Edits to a minibinder for a Planctomycetota shikimate kinase

The starting design was a 63-residue minibinder that laid its first strand along a strand of the target, shikimate kinase from Planctomycetota, with its sheet against a neighbouring helix. All structures and outcomes below are predictions from a structural model, plausible but not checked by experiment.

Target: MSGMNTPPTIVLLGLRGSGKSTLGARLASDLGRSFVDLDDRTAAALGCASPGEALRSVGEERFRIAETESLEAALDQRPGVLALGGGTPTAPGAADALRERGAAGSVRLLYLRATPATLSARLSLVGGPDRPALLGDDPIAEIGPLFERRDPLYRELADAVLHLDGVGEDAAYAMLRSWAM

Starting design: DTIRLTSDDKAYYMEVRDGKDKNGKYTYRYIIFFFDKDGDLVYKAKLDKKDKDKDFKLYRLRR

Predicted structure:
Amino acid sequence: MSGMNTPPTIVLLGLRGSGKSTLGARLASDLGRSFVDLDDRTAAALGCASPGEALRSVGEERFRIAETESLEAALDQRPGVLALGGGTPTAPGAADALRERGAAGSVRLLYLRATPATLSARLSLVGGPDRPALLGDDPIAEIGPLFERRDPLYRELADAVLHLDGVGEDAAYAMLRSWAM
Amino acid sequence: DTIRLTSDDKAYYMEVRDGKDKNGKYTYRYIIFFFDKDGDLVYKAKLDKKDKDKDFKLYRLRR
Repeated sequence: MSGMNTPPTIVLLGLRGSGKSTLGARLASDLGRSFVDLDDRTAAALGCASPGEALRSVGEERFRIAETESLEAALDQRPGVLALGGGTPTAPGAADALRERGAAGSVRLLYLRATPATLSARLSLVGGPDRPALLGDDPIAEIGPLFERRDPLYRELADAVLHLDGVGEDAAYAMLRSWAM
Repeated sequence: DTIRLTSDDKAYYMEVRDGKDKNGKYTYRYIIFFFDKDGDLVYKAKLDKKDKDKDFKLYRLRR
């Protein structure tokens, strides 16, 4: 049983703009462990250069099927930190895969939670579309509806919730590191 | 003890799952992180969920 001596994978949940990749990569570096971004892994599995290209090319349904396959493969490799796409827990079978690994002790799940106002402000500062909107042409306008639908699912899956509103990156990271260690 | 905050101090929190109640619903504990004016994490406190619902005042003592 290899899992008894290997630290669990830290899995980051949350909407676009919550800092999953930034905080996750920083954590993995400080732990000396690997970092995986699941959207990038899924796009690569589909032969695409980016998640946005993949979504445009194969559509959401095909992407979500590939996403669950990528999730399971990534979790089996036990990376240090895995950042999920915002929609990953809604992909067919993905929530169950996360629950199973959580129950087995091979993952610890952290929800990086921010209100739509916080996420809107963050995404406006980044500029330029990195990924097409799922509900329309405006990725900022969709944040509220996505939050209402997904917040309960992220909370149900997560072992912990880090509340980001009004919290700077360094403070958020200090809290994340304290919890992970 | 009571931790007293000044206007210059920052406190942020996490919710951490710590079990289930008698009805099988998840319960949570709060971890409060206290940062000084320089942005350094200087203290953390663990609070039960029931303590959040009490009429508590959390203050940070000035250093």

Residues numbered above 100 belong to the target, and all others to the binder. On the first strand, E15 and R17 paired through their backbones with V161 and D159. E15 also formed a salt bridge with R155 and a hydrogen bond to H163, while R17 hydrogen-bonded to the backbone of R155, E156 and A158. Y13 lay against H163. Y12, M14, F33 and F35 covered a largely nonpolar patch around M175, and K44 hydrogen-bonded to S178. Each variant was made from, and compared with, the best design so far, called the reference.

The variant T6K/E15Q/R17K/K52F scored above the starting design. Q15 gave up the salt bridge but kept its bonds to V161 and H163, and K17 preserved the arginine's backbone contacts. Y12 gained a hydrogen bond to the G166 backbone, while positions 6 and 52 stayed off the target. No single edit could be credited, and all four were carried into the new reference.

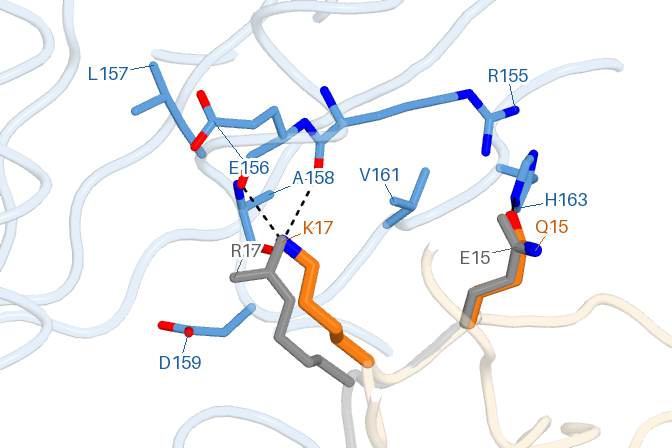
R17K and E15Q near R155, D159, V161 and H163, with old side chains gray, new ones orange and target residues blue. Dashes in these pictures mark polar contacts in a single prediction; the discussion ignores those that don't recur across predictions.

V16I/T27I/F56A scored about level with the reference and was not kept. I16, like the valine, only grazed D159 and A160, though it also brushed W179. Positions 27 and 56 had no lasting target contact. Q15 lost its hold on H163 and K17 its bond to R155, without evident cost.

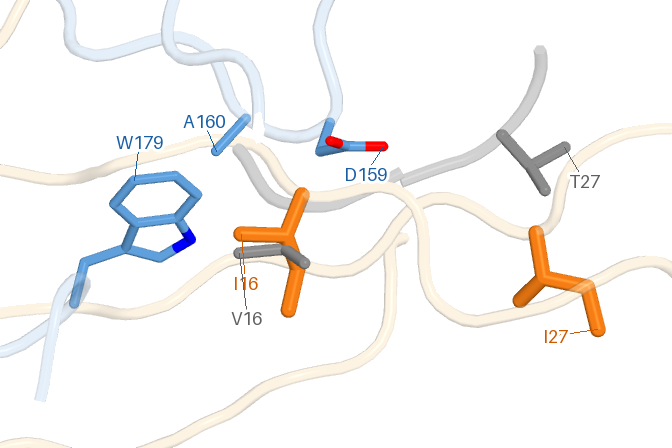
V16I and T27I, shown with target residues D159, A160 and W179.

Y12K/Y13I/Y26F/K44M was expected to be a weaker binder. K12 still lay against V167, A171 and M175 but lost the bond to G166, and methionine at 44 could not replace the lysine's bond to S178. F26, on the second strand, stayed against E156. The polar losses may have outweighed a new backbone bond between I13 and H163.

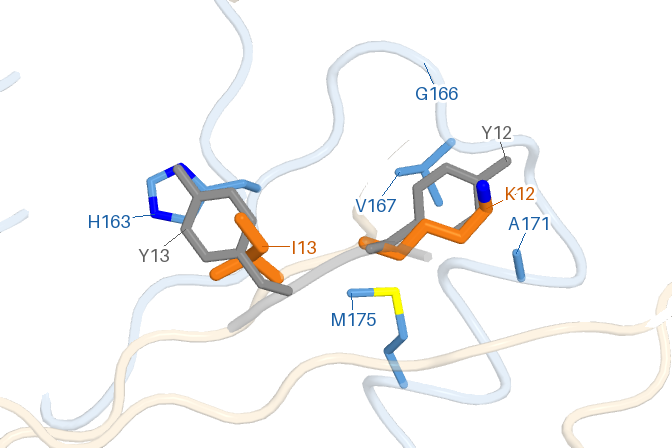
Y12K and Y13I with H163, G166, V167, A171 and M175.

Y12R/Y13K/V16I/F33Y scored far below the reference. The model could not place it reliably, leaving no new contacts to interpret. V16I had been tolerated earlier, so suspicion fell on the aromatic positions that had met H163 and the M175 patch.

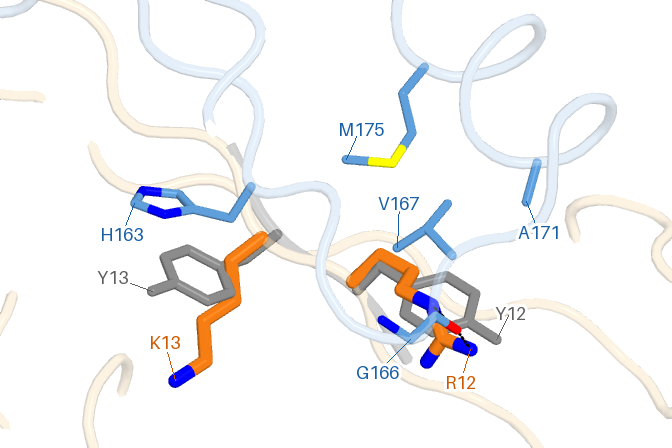
Y12R and Y13K with H163, G166, V167 and M175.

For M14W/K17V/Y26K/F35I, the prediction was a much weaker binder. W14 reached well beyond the methionine's L162 and W179, touching L110, M175 and L176 among others, and K26 bonded to the backbone of E156 and A158. However, V17 had no amine to take over those bonds from K17, and I35 kept only a glancing contact with A171. The Y12 and K44 hydrogen bonds also disappeared. Broader contact at position 14 evidently did not compensate.

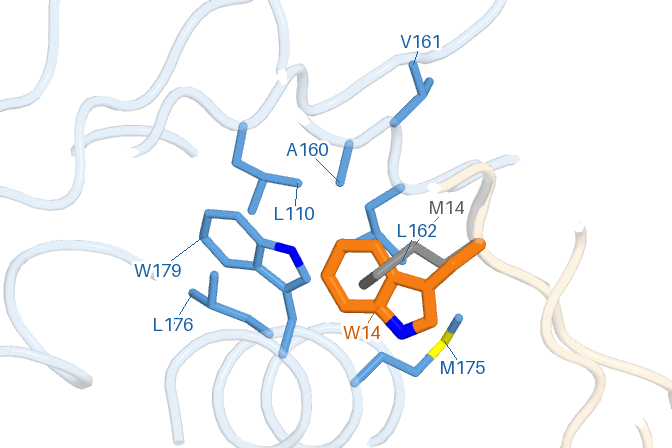
M14W among L110, L162, M175, L176 and W179.

Y12L/Y26F/F35Y also scored far below the reference. L12 lost G166 and A171, and Y35 touched only A174, whereas F35 had spanned A171, A174 and M175. Since F26 kept its contact with E156, poorer coverage of the helix was the likelier cause.

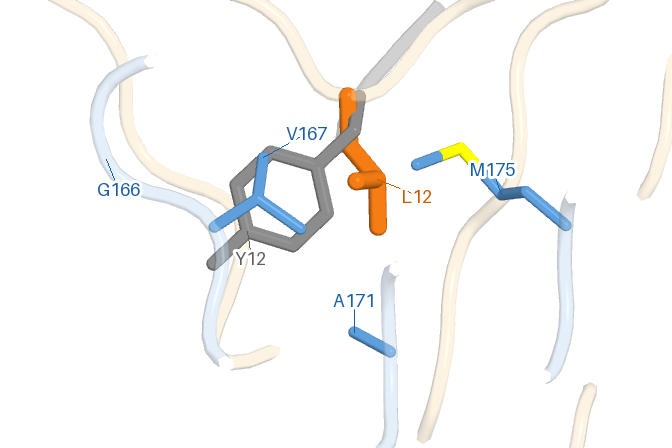
Y12L with G166, V167, A171 and M175.

Y12R/Y13M/Q15R/F33Y was expected to be a far weaker binder. R15 bonded to the R155 backbone but brought two positive charges close together and left H163. R12 kept the G166 bond yet lost A171, Y33 lost S178, and K17 released R155 and A158. Charge repulsion plausibly added to these losses.

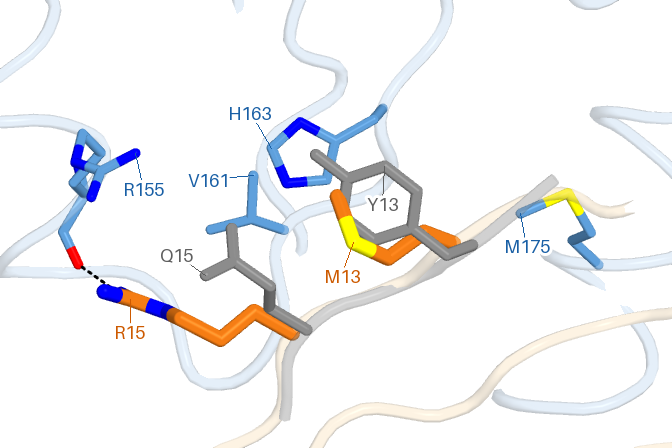
Q15R and Y13M with R155, V161, H163 and M175.

With Y13R/K17R/F33W, the score fell far below the reference. No dependable binding arrangement emerged. Arginine had fitted position 17 in the starting design, which pointed tentatively to the added charge near H163 or the bulkier ring near M175.

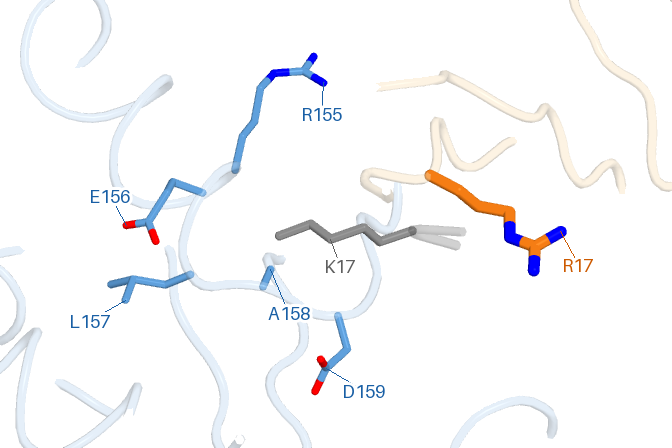
K17R, with the variant laid onto the earlier design's pose, beside R155, E156, A158 and D159.

Q15K/K17L/F33Q likewise scored far lower, and its position on the target was uncertain. The edits put a positive charge at the site near R155, removed the amine that served the target's backbone, and made a residue facing M175 polar. Any of these could have mattered.

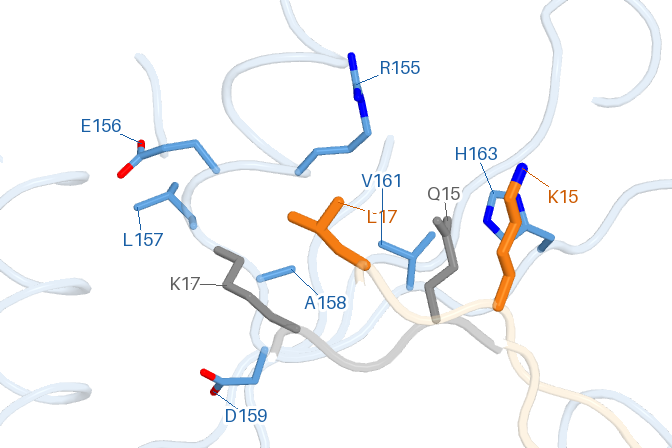
Q15K and K17L with R155, E156, D159, V161 and H163.

D18L/Y26F/F34I was expected to be a stronger binder. F26 rested against E156 as the tyrosine had, positions 18 and 34 made no sustained target contact, and Y12 settled against G166. These small differences did not clearly explain the gain, which may have arisen within the binder's own fold. All three edits were carried into the new reference.

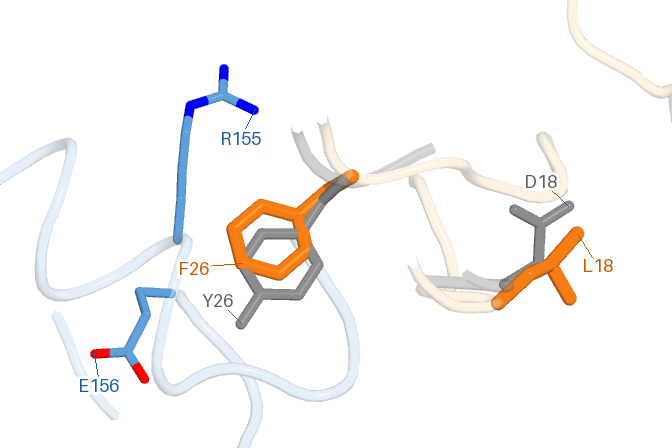
Y26F and D18L, shown with target residues R155 and E156.

Y12N/Y13H/K17F scored far below this reference. The model found no reliable placement for it. Asparagine offered little surface for the patch that Y12 had covered, and a phenylalanine side chain could not donate hydrogen bonds as K17 had, although neither explanation was isolated.

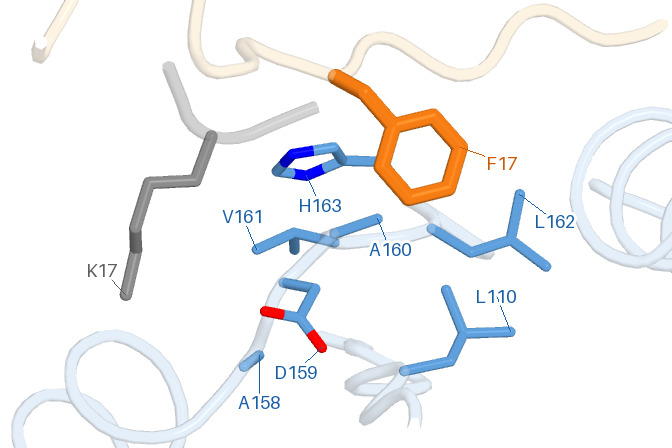
K17F, with the variant laid onto the earlier design's pose, beside A158, D159, A160 and V161.

A much weaker binder was predicted for Y12F/Q15I/F26Y/Y28R. The binder shifted on the target. F12, lacking the hydroxyl, lost G166 and A171, while I15 kept its backbone pairing but lost the glutamine's bonds to R155 and H163. Positions 26 and 28 came away from the target, as did F33 from M175 and S178. New contacts with A158 and A160 apparently did not make up the difference.

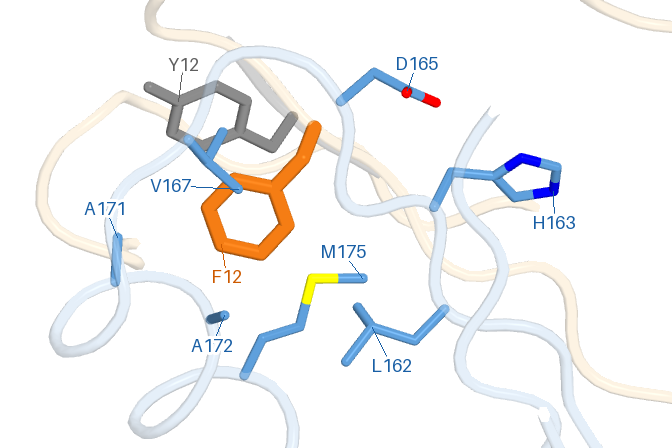
Y12F with H163, V167, A171 and M175.

I3Y/V16I/L47A scored about the same as the reference, which stayed in place. I16 again only skimmed D159, A160 and W179, and positions 3 and 47 lay outside the interface. M14 picked up M175 with no clear benefit.

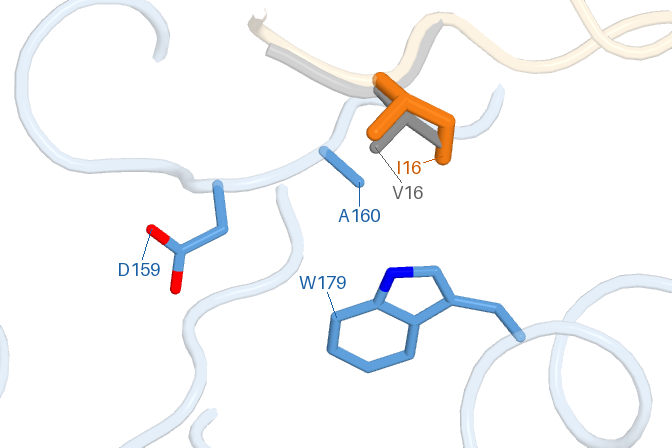
V16I beside D159, A160 and W179.

Y13W/K17Y/F33H scored far below the reference. Its placement was too uncertain to yield contacts. Possible causes were a bulky ring at the site that had bonded to the R155–A158 backbone, a larger one beside H163, and a more polar one against M175.

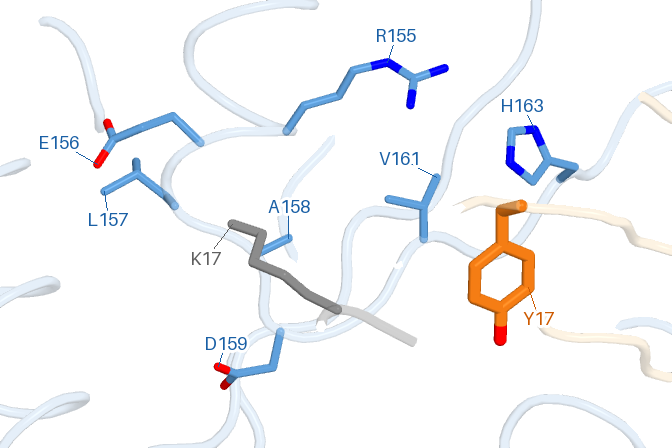
K17Y, with the variant laid onto the earlier design's pose, beside R155, E156, A158 and D159.

Y12W/Q15L/V16F was expected to be a far weaker binder. W12 covered the same residues as the tyrosine, and F16 made fuller contact with A160 and W179. Yet W12 did not hydrogen-bond to G166, nor did L15 to R155 or H163. Added nonpolar contact seemed a poor exchange for these bonds.

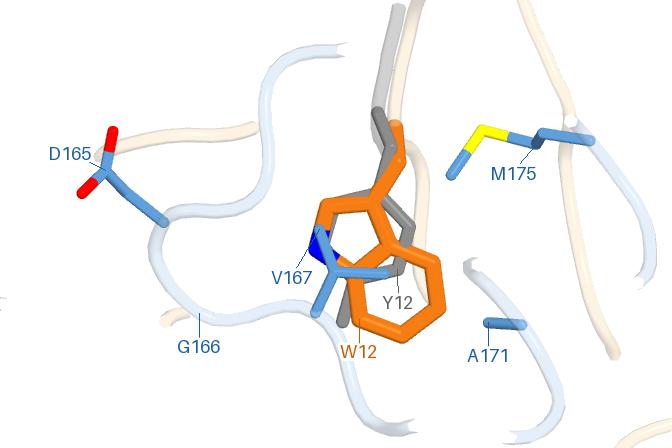
Y12W with G166, V167, A171 and M175.

Y12M/Y13K/F26M/F33V scored far lower than the reference. M12 moved toward L162 and A172 at the expense of G166 and A171, while K13 retained the contacts with H163. M26 left E156, and the smaller V33 kept M175 but not S178. The bonds from K17 to R155 and from K44 to S178 were also lost, suggesting a general loosening.

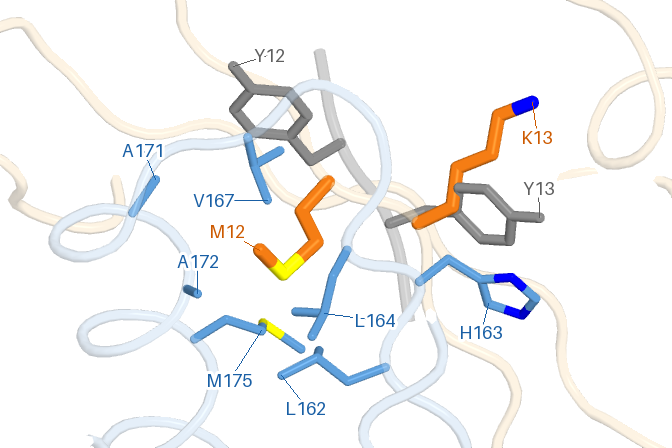
Y12M and Y13K with L162, H163, V167, A172 and M175.

The best design overall combined T6K/E15Q/R17K/K52F with D18L/Y26F/F34I. It scored far above the starting design, and its interface was predicted with confidence.

Final design: DTIRLKSDDKAYYMQVKLGKDKNGKFTYRYIIFIFDKDGDLVYKAKLDKKDFDKDFKLYRLRR

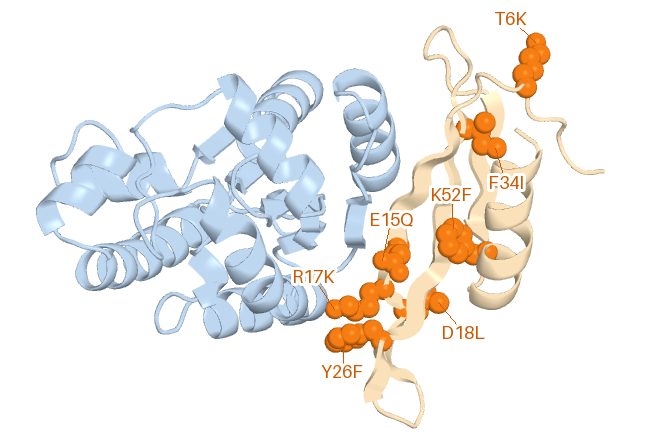
The final complex, with the target pale blue, the binder pale orange and side chains that differ from the start as orange spheres.

The predictions favored a binder strand paired through positions 13, 15 and 17 with the target's H163, V161 and D159. They favored neutral, polar Q15 between R155 and H163, and a long, positive donor such as K17 for the backbone of R155, E156 and A158. Over the nonpolar patch they favored Y12, which combined a ring against V167, A171 and M175 with a hydrogen bond to G166, together with M14 against L162 and W179, and F33 and F35 against the helix. Y13 at H163, F26 at E156 and K44 at S178 completed the interface.

Because edits always came in groups, these preferences remain inferences. Every variant that replaced Y12, Y13, F33 or F35 scored lower, as did those with a positive or nonpolar residue at 15, or an aliphatic or aromatic one at 17. The predictions therefore argued against those changes, and against trading hydrogen bonds for extra bulk.